Researcher: The target is a HigB family toxin from a Pasteurellaceae type II toxin-antitoxin system: MIILGKNKLYAYVKKHPNAKSSIEDWIAIMETVQFKKPQDIKDCFRSVDFLAKNHCIFNISGNNHRLFVKVVYVAGNMIVRWIGTHSEYDKVDFNKLIDKGESNETIN

The starting binder is an antibody Fv: VH: EVQLVESGGGLVQPGGSLRLSCAASGFSLSDDSTHWVRQAPGKGLEWVARIYPSDGSTRYADSVKGRFTISADTSKNTAYLQMNSLRAEDTAVYYCARRNPNKDFRTSPFEYWGQGTLVTVSS VL: DIQMTQSPSSLSASVGDRVTITCRASQDLGVFSARSLAWYQQKPGKAPKLLIYWARLLQSGVPSRFSGSGSGTDFTLTISSLQPEDFATYYCQQEYNGLWTFGQGTKVEIK

Predicted complex (target, then binder):
């Protein structure tokens, strides 16, 4: 998969060093495998929430961090839209962001 | 600091019984599975058993099924291996091993190991 | 059950040599068979140490001269330039259906 918005991951690691190893693992796996359908992702990760329009949320370092992406299976793209802590995640309505900001590849 | 300390090894006669303990510190046993891995003298590693303390589910290698029982006491943060009907081929160093619960993969490896406890089954 | 066969069972090498060890699984576990494949190093009288997970990802604190590769049923551990501290026994491991299986080991000795 090709990762778009990777700069968000690096910026997050600087703010949250305890996520570094897990984010580096996520990047390395995504750059070496091709996911063709949601089940392929589900087979590799302990927990992933699947949302509308090929969006999903990964757990990073267990329950400490959340990573929100759009997957474009045909093109092999992972678009990083948002990353944050568990407490920040609880305050975001991701279904609403999908509906309102679909053309926006970066979600703050 | 994450630590696993095995104890309870020793000399036992064939047909005898022994209970091994794996005391954990720096994390809760409830967070993930705990495993026993053994190594006969001059031989390779053999996975023996595991327990998920959260739901009590267990699995055993065929070589020990019906003779060994893995258990956990989460209040003492300790796992146990009850070994019955011991045979000469059970002679080994027994390691306690554990996955890292913060690795996000379904199949994470054994990142943490104890130092091992020797079990000798001999007449 | 999955059986893991390592090759060679032992080898002799000199400091600075490039060393390769292979691990073959008895069956292909599907599209992502690599995801459970790990490599361990063990020195005499010590517990095993994790080197590689996901067939290719380097564990924290492990030197970059160690690398892993492979897919399907065939996996390789490579040490690009053997150091004195690398003389040890190496094991591969895989998990399938809640059962964990080690290879028989490869002993790397001083020539």

Where do they meet?

Modeller: The heavy chain (HC) lays CDR-H3 along target residues Lys42 to Arg46 and Ile60 to Gly62. The light chain (LC) covers Asp25, Ile29 and a patch around Phe35 and Cys44. Numbering is sequential along each chain, and residues without HC or LC are the target's. All structures and binding effects here are predictions, not laboratory measurements.

Researcher: LC Phe32 touches Val33, Phe35, Asp40 and Cys44, and LC Trp54 touches Ile29 and Cys44. Would LC F32Y with W54F make the binder better?

Modeller: Probably not; it looks far worse. No reliable complex emerges, so the added hydroxyl and the smaller ring are both suspects.

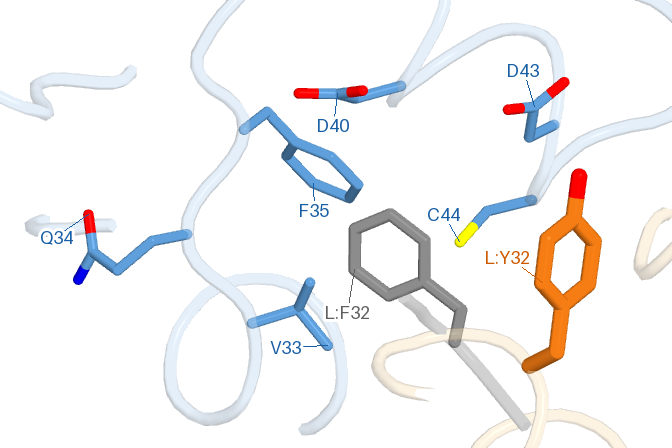
LC F32Y near Phe35 and Cys44, with the old side chain gray, the new orange and target residues blue. Only one of the repeated predictions is pictured each time, with dashes for its possible hydrogen bonds; only those that persist from model to model count as bonds in the text.

Researcher: HC Asn102 touches Ser61, while HC Phe105 rests against Ile29 and Phe45 and makes a backbone hydrogen bond to Arg46. Is HC N102R with F105V likely to reinforce the interaction?

Modeller: No, likely badly undermined. The placement is uncertain; valine may be too short to replace the ring.

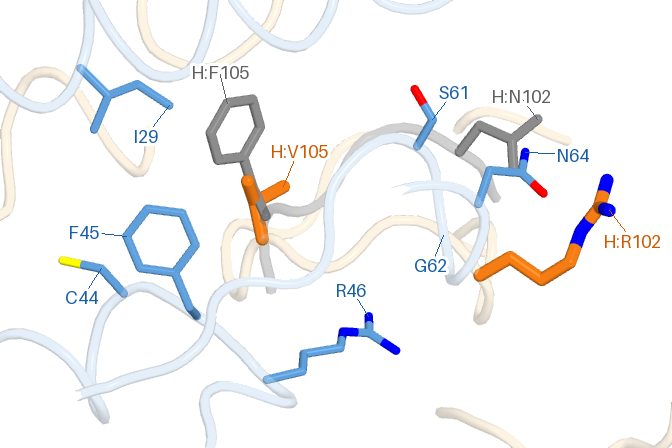
HC F105V and N102R with Ile29, Phe45 and Ser61.

Researcher: HC Arg106 lies along Asp43 to Phe45, hydrogen-bonding the Lys42 and Cys44 backbones. How would you classify HC R106Y plus F105Y, at that ring on Ile29 and Phe45?

Modeller: Predicted binding is greatly increased, making this the parent for subsequent mutations. HC Tyr105 keeps the packing and hydrogen-bonds Asp25; HC Tyr106 spans Asp43 to Arg46, keeping the Cys44 bond. Nearby, LC Val31 gains contacts, and Arg46 loses both a salt bridge with HC Asp32 and a like-charged neighbour, HC Arg99. Either tyrosine could drive the gain.

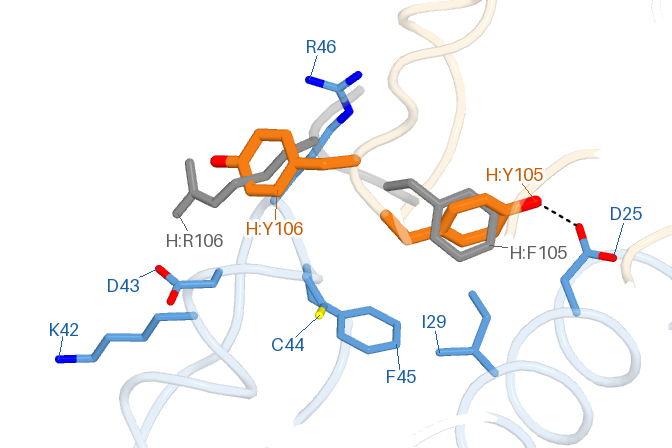
HC R106Y and F105Y with Asp25, Cys44 and Phe45.

Researcher: LC Phe32 now touches Asp43, and HC Tyr106 covers Asp43 to Arg46. Would HC Y106L with LC F32N improve on the parent?

Modeller: Probably not; it looks much worse, with no dependable placement. Losing either flat aromatic face might be responsible.

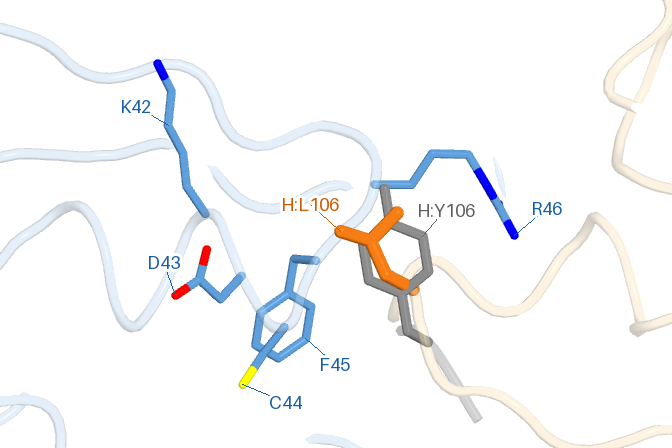
HC Y106L beside Asp43 to Arg46.

Researcher: LC Arg56 pairs with Glu31 and hydrogen-bonds Thr32; LC Leu57 touches Ala28 and Ile29. Is LC R56K with L57R likely to strengthen binding?

Modeller: No, likely greatly weakened. The geometry is unresolved, but arginine plausibly suits that nonpolar helix surface poorly.

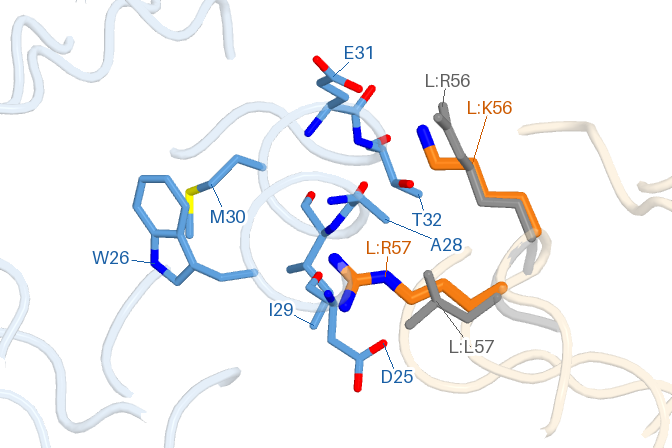
LC L57R and R56K, overlaid on the parent's pose, near Ile29 and Glu31.

Researcher: LC Val31 contacts Phe35, Asp40 and Cys44, while LC Tyr53 grazes Asp25. Classify LC V31P with Y53F.

Modeller: Predicted binding is decreased. LC Phe53 still grazes Asp25, but proline makes no lasting contact, and LC Phe32 leaves Asp43 for the Phe35 patch. Proline may reshape the loop.

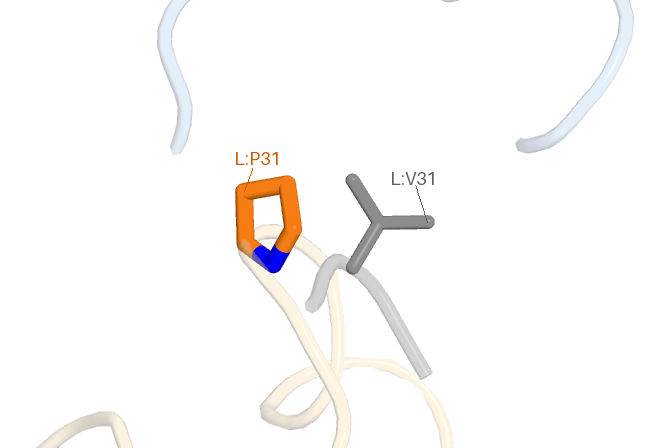
LC V31P, with the parent overlaid on the new pose and no target residue close enough to draw.

Researcher: Would HC Y106L, along Asp43 to Arg46, help alongside LC L57I, on Ala28 and Ile29?

Modeller: Probably not; it looks far worse and cannot be placed reliably. Both rounds with HC Leu106 suggest the ring matters, though neither isolates it.

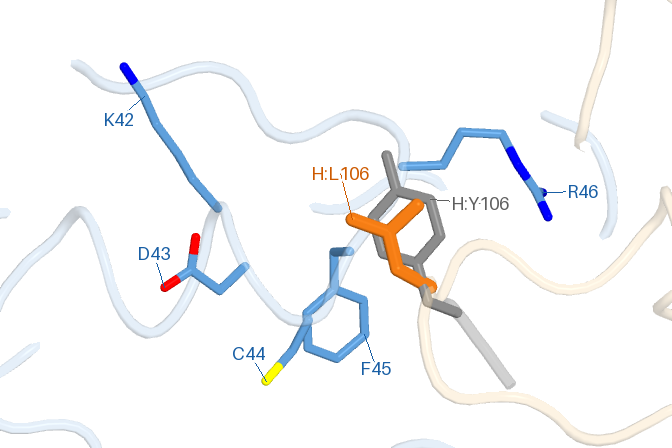
HC Y106L near Cys44 and Phe45.

Researcher: Is the interaction likely to be reinforced by LC F32I, at the Asp43 contact, with L57R, at Ala28 and Ile29?

Modeller: No, likely severely undermined. No trustworthy contacts emerge; placing charge against nonpolar residues is again a possible cause.

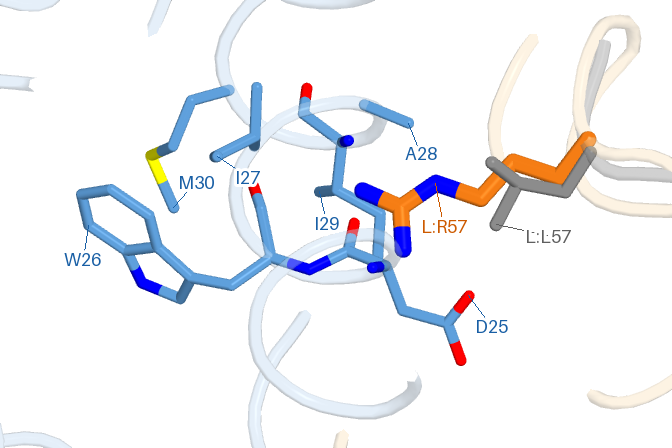
LC L57R, overlaid on the parent's pose, near Ala28 and Ile29.

Researcher: HC Tyr105 meets Asp25, Ile29 and Phe45, and LC Phe32 meets Asp43. Classify HC Y105M with LC F32R.

Modeller: Sharply decreased binding is predicted, with the arrangement in doubt. Methionine lacks both ring and hydroxyl, which may explain it.

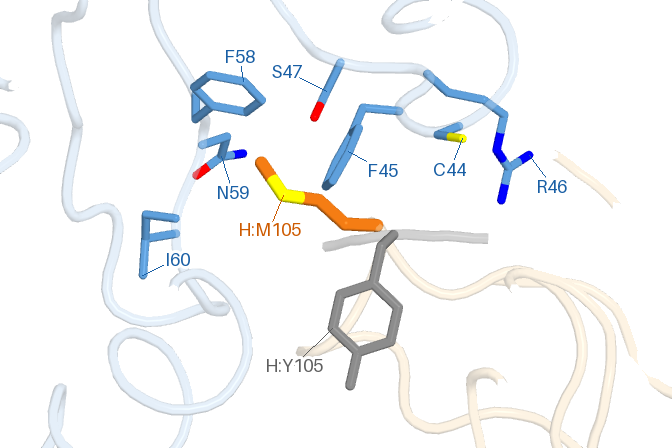
HC Y105M with Phe45, Arg46 and Ile60.

Researcher: The HC Pro101 backbone hydrogen-bonds Arg46, and LC Tyr53, in the framework, only brushes Asp25. Would HC P101L with LC Y53R make the binder better?

Modeller: Probably, yes, and both carry forward. LC Arg53 forms a salt bridge with Asp25. HC Leu101 hardly reaches Arg46, whose backbone bond from HC Lys103 passes to HC Asn102. The charge pair seems the likelier cause, but is not isolated.

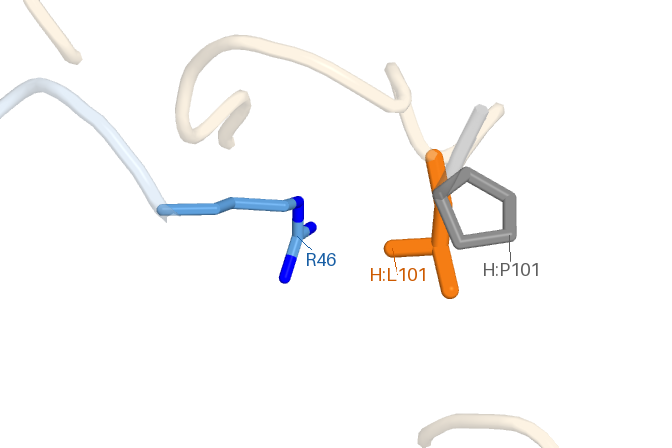
HC P101L beside Arg46.

Researcher: HC Asp104 touches Ile60 and bonds to the backbones of Arg46, Ser61 and Gly62; HC Tyr105 bonds to Asp25. Is HC D104G with Y105R likely to reinforce binding?

Modeller: No, likely heavily undermined, without a credible complex. Glycine may loosen the loop, and arginine may fit the ring's site poorly.

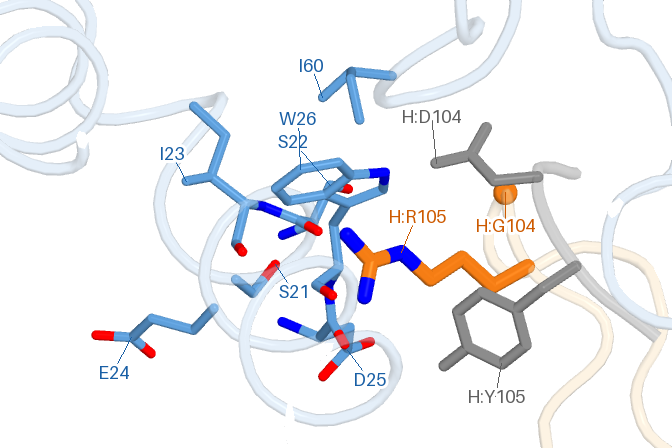
HC Y105R and D104G, overlaid on the parent's pose, with Asp25 and Ile60.

Researcher: HC Leu101 skims Arg46, and HC Tyr105 holds Asp25. Classify the reversions HC L101P and Y105F.

Modeller: Computed binding is greatly decreased. Proline still skims Arg46 and phenylalanine keeps the packing, but the Asp25 hydrogen bond disappears, pointing toward the hydroxyl.

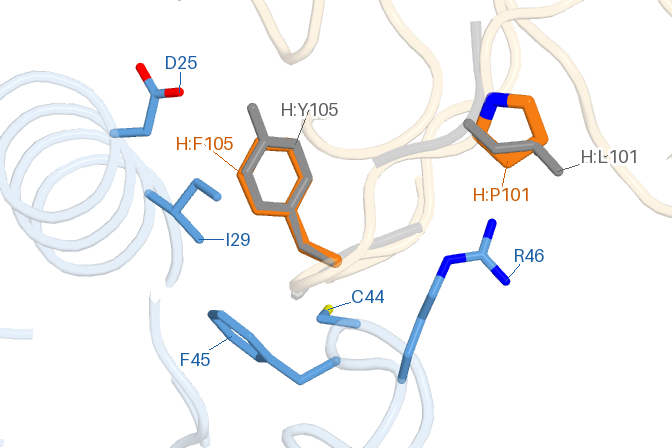
HC Y105F and L101P with Asp25, Ile29 and Arg46.

Researcher: LC Val31 sits against Val33, Phe35, Asp40 and Cys44, and LC Trp54 against Ile29, Val33 and Cys44. Would LC V31D with W54Y help?

Modeller: Probably not; it looks far worse. The pose is unreliable, but a carboxylate on a mostly nonpolar patch beside Asp40 seems unfavorable.

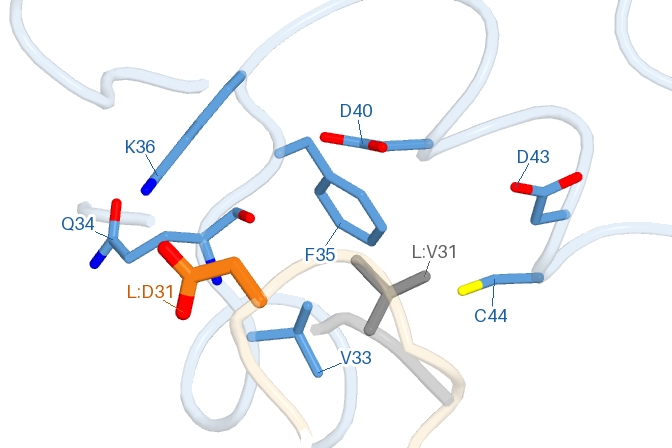
LC V31D, overlaid on the parent's pose, near Phe35 and Asp40.

Researcher: LC Arg35 bonds to the Asp43 backbone and touches Cys44; LC Leu57 contacts Asp25, Ala28 and Ile29. Is LC R35T with L57F likely to strengthen the interaction?

Modeller: No, likely much weakened, with no clear placement. Threonine may fall short, or phenylalanine may crowd the helix.

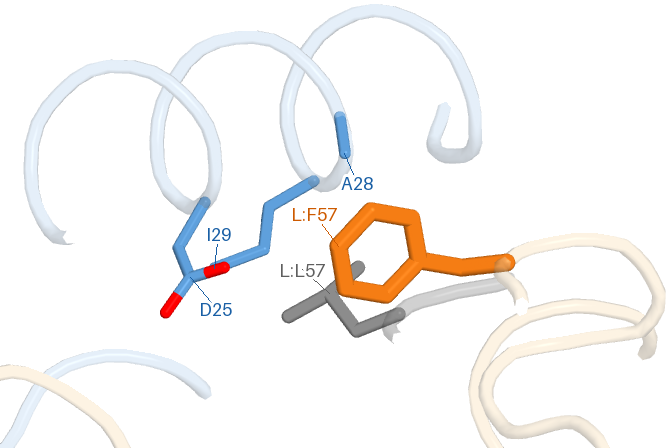
LC L57F with Asp25, Ala28 and Ile29.

Researcher: HC Lys103 touches Gly62, and LC Val31 occupies the Phe35 patch. Classify HC K103R with LC V31L.

Modeller: Predicted binding is steeply decreased. Leucine keeps valine's partners, HC Arg103 takes the Arg46 backbone bond from HC Asn102, and LC Arg35 leaves Cys44. These small shifts do not explain so large a drop.

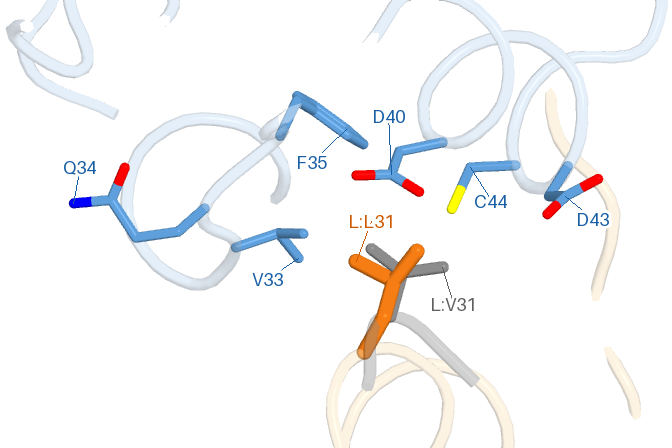
LC V31L with Val33, Phe35 and Cys44.

Researcher: Would HC K103R, by Gly62, make a better binder together with Y105H, at the Asp25 hydrogen bond?

Modeller: Probably not; it looks far worse. The Arg46 bond shifts as before, and histidine retains the packing without bonding to Asp25. Either change could be costly.

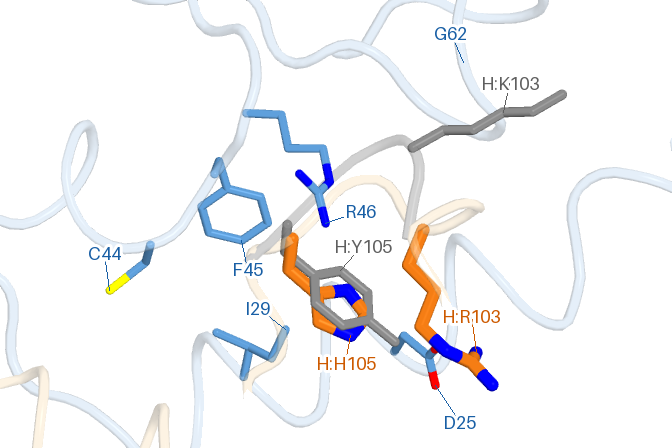
HC Y105H and K103R with Asp25, Arg46 and Gly62.

Researcher: HC Tyr52 has no consistent target contact, and LC Phe32 leans on Asp43. Is HC Y52K with LC F32R likely to reinforce the interaction?

Modeller: Yes, likely reinforced, and this becomes the parent. LC Arg32 adds a salt bridge to Asp43, the plausible cause since HC Lys52 makes no stable contact. The earlier loss with LC F32R may therefore reflect its partner, HC Y105M.

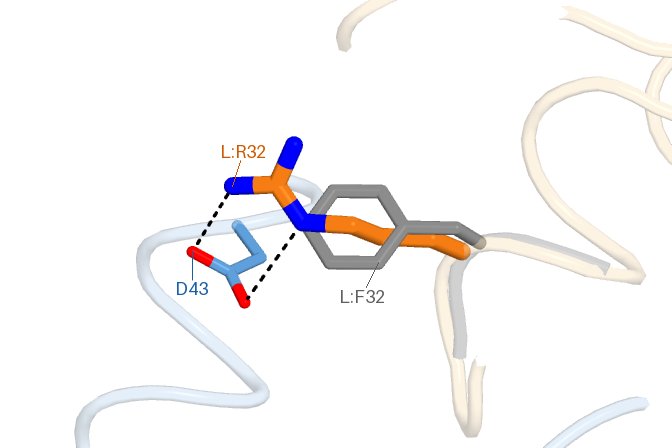
LC F32R beside Asp43.

Researcher: Which design is best overall?

Modeller: The one carrying HC Y52K, P101L, F105Y and R106Y with LC F32R and Y53R. Its interface is confidently modelled, and it is predicted to bind far better than the start: VH: EVQLVESGGGLVQPGGSLRLSCAASGFSLSDDSTHWVRQAPGKGLEWVARIKPSDGSTRYADSVKGRFTISADTSKNTAYLQMNSLRAEDTAVYYCARRNLNKDYYTSPFEYWGQGTLVTVSS VL: DIQMTQSPSSLSASVGDRVTITCRASQDLGVRSARSLAWYQQKPGKAPKLLIRWARLLQSGVPSRFSGSGSGTDFTLTISSLQPEDFATYYCQQEYNGLWTFGQGTKVEIK

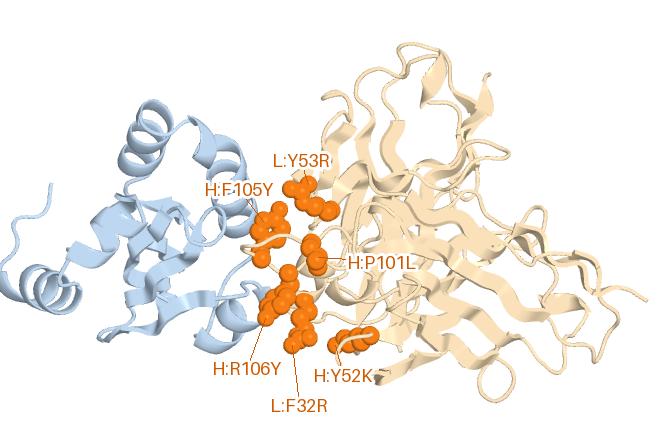
The final complex, target pale blue and binder pale orange, with mutated side chains as orange spheres.

Researcher: What does this target want from a binder?

Modeller: The predictions favor a CDR-H3 that hydrogen-bonds the target backbone, with HC Asp104 reaching Ser61 and Gly62 and HC Tyr106 lying along Asp43 to Arg46. Between them, HC Tyr105 offers a ring to Ile29 and Phe45 and a hydroxyl to Asp25. They also favor arginines at LC 32 and 53, facing Asp43 and Asp25, and nonpolar packing from LC Val31, Trp54 and Leu57.

They argue against replacing either CDR-H3 tyrosine or putting charge at LC 31 or 57. Even conservative swaps at those packing positions fare poorly, although paired mutations leave each one's share uncertain.